Client: A phenylalanine sits among leucines on the helical face of my target, a VapC family toxin from Hymenobacter sp. I have a nanobody designed against that face.

The target sequence is: MSGRFLLDTNIIIAFLGREPAVLAHLTQAEYFAISCITAGELRYGAHNSGRVEANPHRIDELLRDAIVLGYDEQTSDLYARCKINLKRKGRPINENDLWIAATAMQHGLTLVSRDNDFAATDNLSLVRW

The starting nanobody is: QVQLVESGGGSVQAGGSLRLSCAASGNTGLLLAMGWFRQGPGKEREGVASIILADGSTYYTDSVKGRFTISQDNAKNTIYLQMNSLKPEDTAMYFCAGKGLGGLLRNGEESYRYWGRGTQVTVSS

Consultant: That phenylalanine is the target's F15, numbering straight along each chain with no antibody scheme. The site also takes in charged residues, including R18, R58, E61 and D65, and a strand carrying Y31 and F32. Every structure and binding effect here comes from computation, not measurement. Each design is compared with the best so far, the working design.

Client: The binder's A54, in CDR2, rests against the target's L23. Does A54H make it stickier?

Consultant: Yes, it is predicted to be stickier, and this becomes the working design. Histidine keeps L23 and reaches the target's A24 and T27, while the binder's L32 settles against the target's L26 and T27. The ring probably covers helix surface that a methyl group cannot reach.

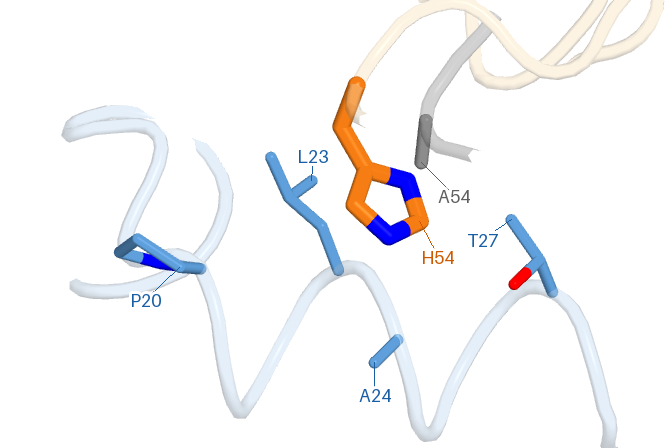
A54H with target P20, L23, A24 and T27; close-ups show the old side chain gray, the new one orange and the target blue. Each close-up shows one of several predicted models, with close polar atoms joined by dashes; the description keeps to bonds found in a majority of the models.

Client: In CDR3, K99 has no steady contact and L105 only grazes the target's E30. Is K99R with L105S an improvement?

Consultant: Yes, a predicted improvement, and both swaps stay. Neither new residue makes steady contact, but the binder's Q1, L104 and Y114 now lean on the target's E61, I67 and D65, respectively. The loop may sit better, though neither swap can be credited alone.

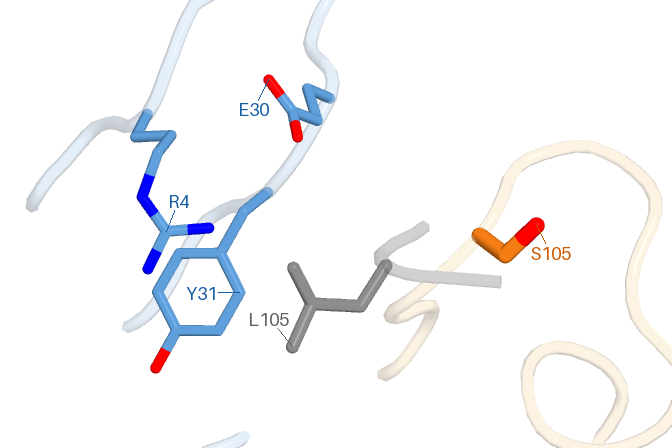
L105S with target R4, E30 and Y31.

Client: N27, in CDR1, lies against the target's R58 and E61 and hydrogen-bonds to E61. What happens with N27L?

Consultant: Binding probably deteriorates, so N27 stays. Leucine touches E61 but loses R58 and the hydrogen bond, and the binder's V2 loses its backbone bond to E61. A purely greasy side chain may be a poor partner for this charged patch.

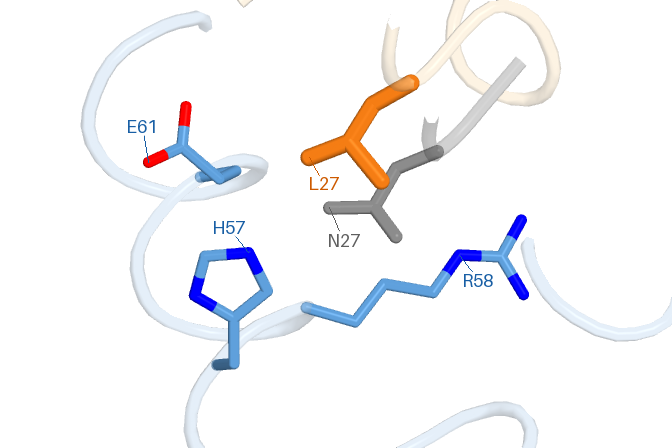
N27L with target H57, R58 and E61.

Client: Take that same asparagine, touching R58 and E61. After N27Y, does the binder hold on more or less avidly?

Consultant: Apparently neither; predicted binding is level, and the working design stands. Tyrosine lacks the hydrogen bond too, yet lies against both target residues. Its broad ring, along with new contacts elsewhere, may make up the loss, so that bond looks dispensable.

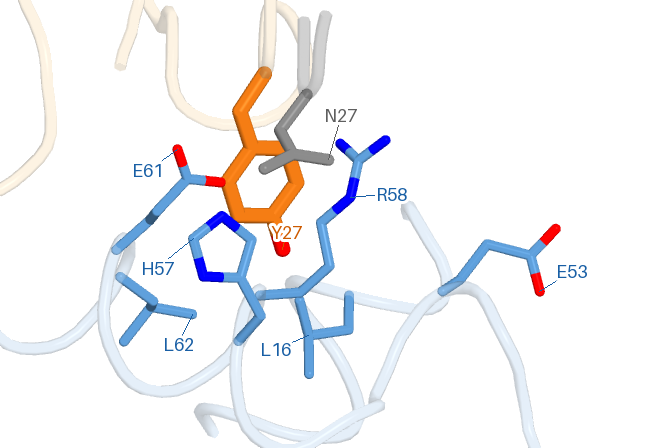
N27Y with target L16, E53, H57, R58, E61 and L62.

Client: In CDR1, G29's backbone bonds to the target's R18, and L30 rests on E61 and L62. In CDR3, G100 brushes the target's D65 and Y114 leans on it. Is the binder improved by G29R, L30I, G100A and Y114W together?

Consultant: It appears not; predicted binding worsens sharply, and none is kept. No reliable bound arrangement emerges, so there are no new contacts to read. Replacing glycines could restrict the loops, and arginine could repel R18, but no single swap can be blamed.

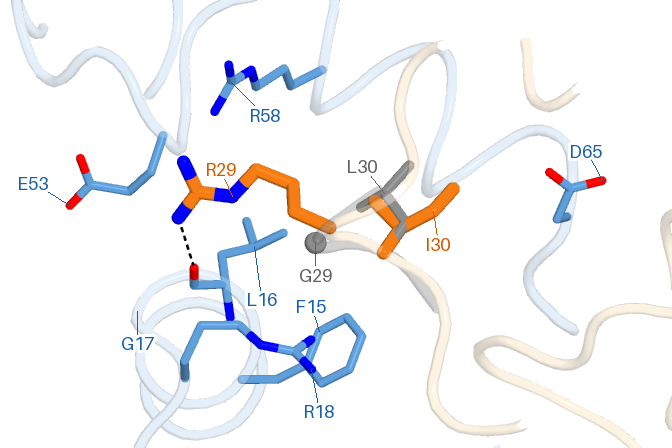
G29R and L30I with target F15, L16, G17, R18, E53, R58 and D65.

Client: R113, in CDR3, lies against the target's D65 and hydrogen-bonds to its backbone. Does R113N raise, lower or preserve binding?

Consultant: It lowers predicted binding, so arginine stays. Asparagine hardly reaches D65, and the binder's L101 loses the target's L26. Length and positive charge plausibly both help beside this acidic residue.

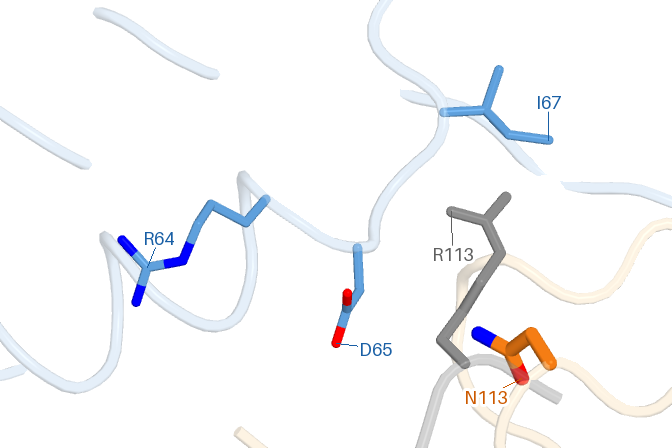
R113N with target R64, D65 and I67.

Client: Its neighbor Y114 also rests on the target's D65. Does Y114R make the binder stickier?

Consultant: No, about equally sticky in the prediction, and it is not adopted. Arginine forms salt bridges with the target's E61 and D65, but the binder's L101 and G102 lose their backbone bonds to D65. The gains and losses may simply cancel.

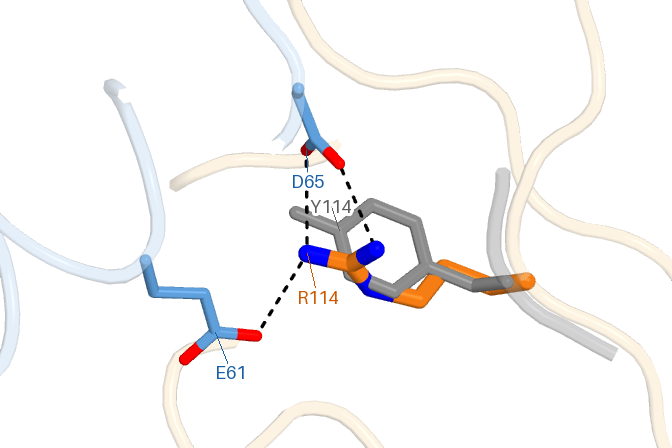
Y114R with target E61 and D65.

Client: N27 touches the target's R58 and E61, G29 bonds to R18, and Y114 rests on D65. R106, in CDR3, skims the target's T27, Q28 and A29. Would N27D, G29S, R106Y and Y114F together be an improvement?

Consultant: No, a predicted step backward, and all are dropped. Aspartate pairs with R58 but also sits near the like charge of E61. Serine keeps the R18 bond, while the new tyrosine and phenylalanine only graze the target's E30 and D65, respectively. Repulsion may contribute, but these swaps cannot be separated.

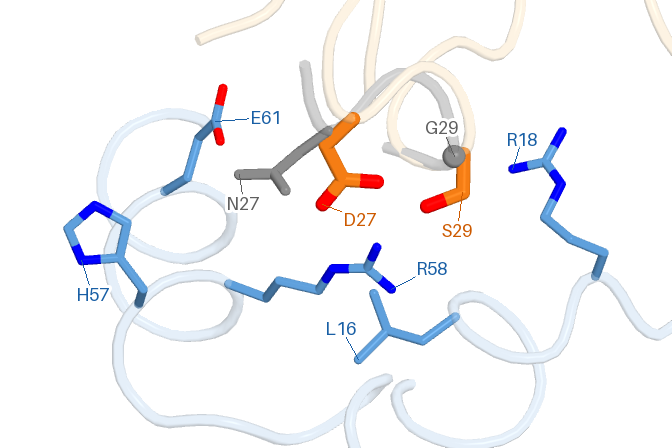
N27D and G29S with target L16, R18, H57, R58 and E61.

Client: L101, in CDR3, nestles against the target's F15, L26 and L62, with a backbone bond to D65. What happens with L101I?

Consultant: Binding probably stays level, and leucine remains. Isoleucine keeps F15, L62 and the backbone bond, trading L26 for A66. This hydrophobic pocket seems to tolerate a different shape of the same size.

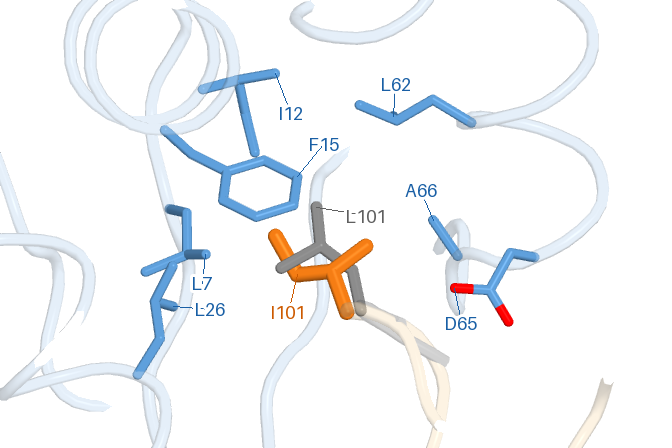
L101I with target L7, I12, F15, L26, L62, D65 and A66.

Client: The binder's L32, in CDR1, touches the target's F15, L26 and T27. L101 occupies the pocket, G103 brushes the target's I67, and Y114 rests on D65. After L32F, L101V, G103R and Y114F, is binding more or less avid?

Consultant: Far less avid, the prediction suggests, and the working design stands. The complex cannot be modelled with confidence. Changing the size of both leucines near F15 might spoil the fit, but the other swaps could matter as much.

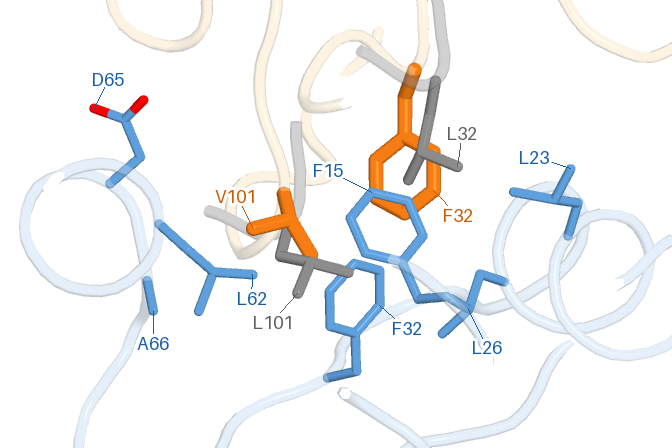
L101V and L32F with target F15, L23, L26, F32, L62, D65 and A66.

Client: Return to L101, against the target's F15, L26 and L62. Is the binder improved by L101Y alone?

Consultant: It appears not; predicted binding worsens greatly, so leucine stays. Tyrosine reaches further, adding the target's L7, I12, F32 and A66, yet the binder's L32 loses F15 and N27 loses R58. The ring may crowd the pocket and bury its hydroxyl among nonpolar groups. Touching more residues need not mean fitting better.

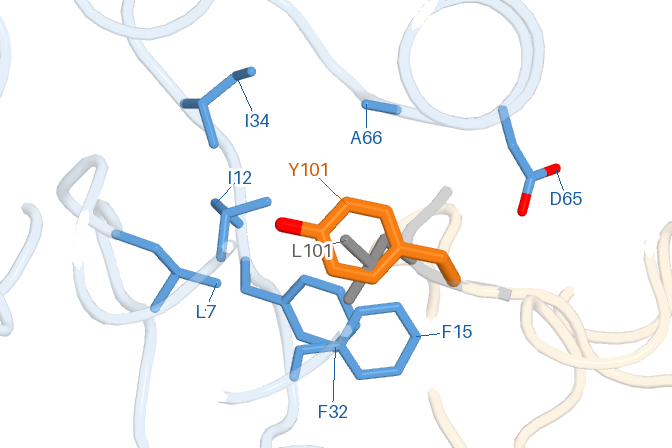
L101Y with target L7, I12, F15, F32, I34, D65 and A66.

Client: L30 lies on the target's E61 and L62, and R106 skims T27, Q28 and A29. Does L30R with R106H raise, lower or preserve binding?

Consultant: It lowers predicted binding steeply, and neither is kept. No dependable complex emerges. I suspect L30R, which replaces a well-seated leucine with a charge near the target's R18 and R58, but it is never tried alone.

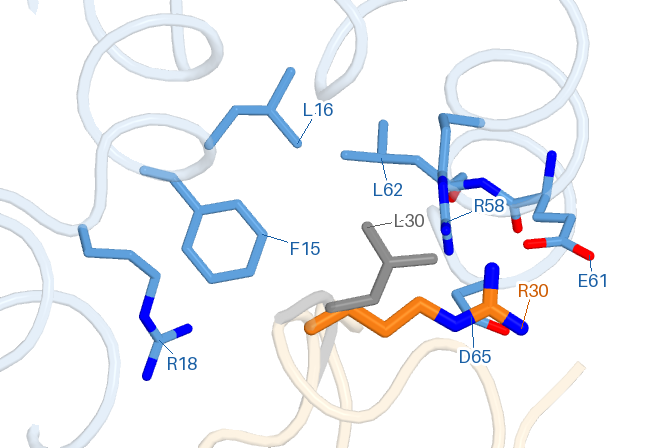
L30R with target F15, L16, R18, R58, E61, L62 and D65.

Client: The binder's L32 touches the target's F15, L26 and T27, and G102, in CDR3, bonds to D65 through its backbone. Do L32V and G102H make it stickier?

Consultant: No, much less sticky in the prediction, so both are dropped. Valine loses L26, as does the binder's L101. Histidine loses the D65 bond and only brushes that residue and the target's F32 and I67. The hydrophobic center may be loosening, through either swap or both.

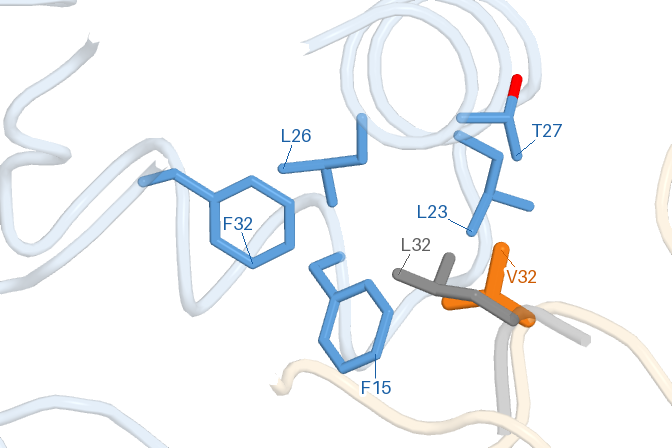
L32V with target F15, L23, L26, T27 and F32.

Client: Consider G102 alone, with its backbone bond to the target's D65. Is G102R an improvement?

Consultant: Yes, a predicted improvement, and it joins the working design. Arginine lies along the target's D65 and I67 and hydrogen-bonds to the D65 backbone. The binder's G103 gains a backbone bond with the target's F32, and Y114 shifts from D65 to bond with E61, although R113 loses its D65 bond. A long, flexible side chain may help seat the loop beside the target's strand.

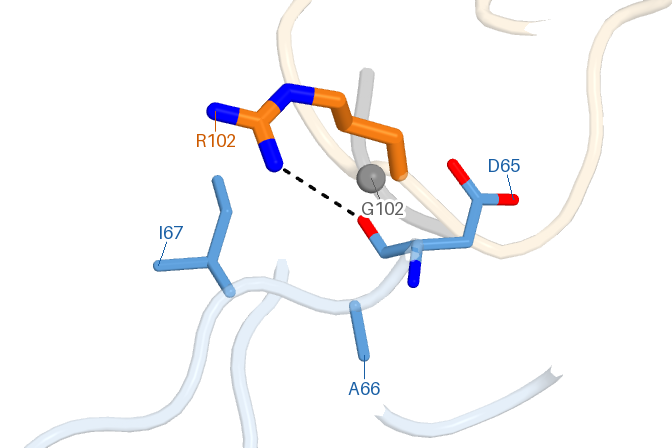
G102R with target D65, A66 and I67.

Client: I52, in CDR2, rests on the target's T27. M34 in CDR1, and R106 and S111 in CDR3, now have no steady contact. What happens with M34L, I52A, R106P and S111A?

Consultant: Binding probably improves, and all four are carried forward. Alanine 52 only grazes the target's T27, proline skims T27 and A29, and the others stay clear. The binder's R99 gains a bond to the T27 backbone, and R102 gains a backbone bond to D65 while losing I67. Proline might stiffen CDR3 usefully, but the credit belongs to the group.

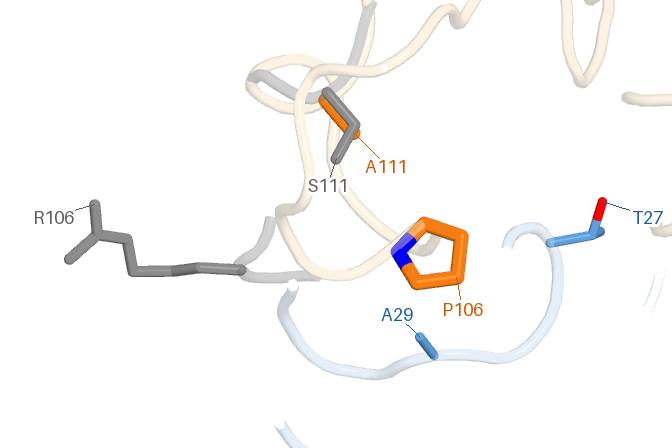
R106P and S111A with target T27 and A29, the old binder laid onto the new pose.

Client: The binder's L31, in CDR1, bonds to the target's R18 through its backbone. After L31Y, is binding more or less avid?

Consultant: Much less avid, by prediction, so leucine stays. The R18 bond survives, and only the binder's Q1 loses its contact with E61. The contacts do not explain so large a drop.

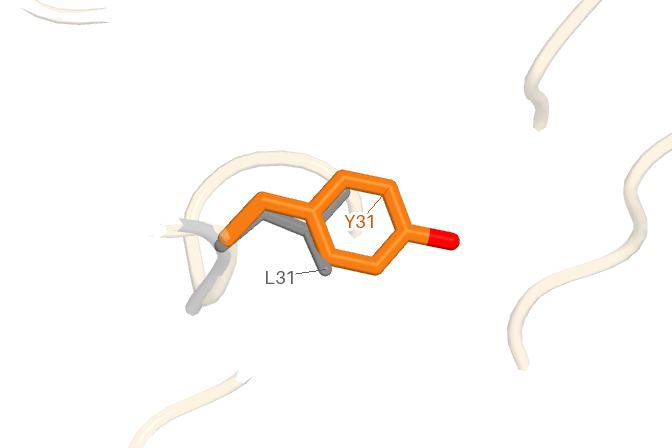
L31Y, with no target residue close enough to be drawn.

Client: L101 now sits against the target's F15, F32 and L62, still bonded to D65. Is the binder improved by L101N?

Consultant: It appears not; predicted binding worsens greatly, and the swap is dropped. Asparagine keeps F15 and the D65 bond and adds a hydrogen bond to the L62 backbone, but no longer nestles against F32 or L62. That bond probably cannot repay burying a polar amide in an oily pocket.

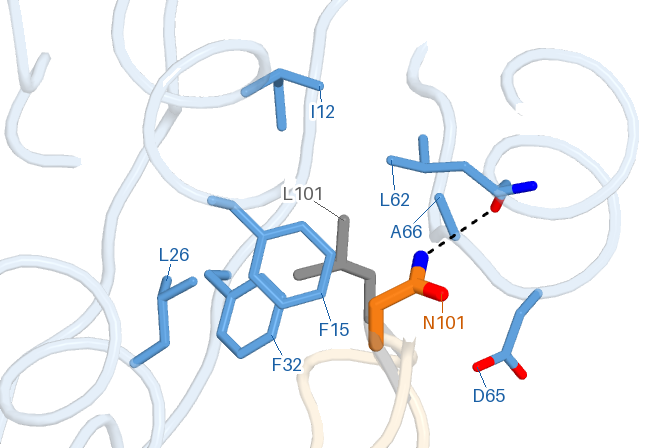
L101N with target I12, F15, L26, F32, L62, D65 and A66.

Client: Which design comes out best overall?

Consultant: The one carrying M34L, I52A, A54H, K99R, G102R, L105S, R106P and S111A. Its predicted binding is far better than the start's, and its interface is modelled with confidence.

Its sequence is: QVQLVESGGGSVQAGGSLRLSCAASGNTGLLLALGWFRQGPGKEREGVASIALHDGSTYYTDSVKGRFTISQDNAKNTIYLQMNSLKPEDTAMYFCAGRGLRGLSPNGEEAYRYWGRGTQVTVSS

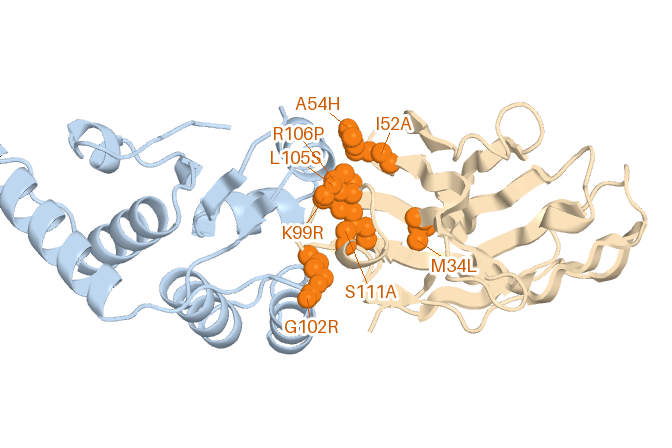
The final complex, target pale blue and binder pale orange, with side chains that differ from the start as orange spheres.

Client: So what does this target want from a binder?

Consultant: The predictions favor a medium-sized hydrophobic side chain, leucine or isoleucine, at binder position 101, against the target's F15 and L62. Leucines at binder positions 30 and 32 flank it, though these only ever change alongside other swaps. Histidine at 54 covers the target's L23, A24 and T27.

Around that center, they favor arginines at binder positions 102 and 113 beside the target's D65, and asparagine or tyrosine at 27 near E61. Tyrosine and arginine do about equally well at 114. Backbone bonds complete the modelled interface, running from binder positions 29 and 31 to the target's R18, and from 103 and 105 to its F32 and E30.

They argue against tyrosine or asparagine at binder position 101, tyrosine at 31, leucine at 27 and asparagine at 113. They also discourage counting a new salt bridge or hydrogen bond as a gain before checking what it displaces.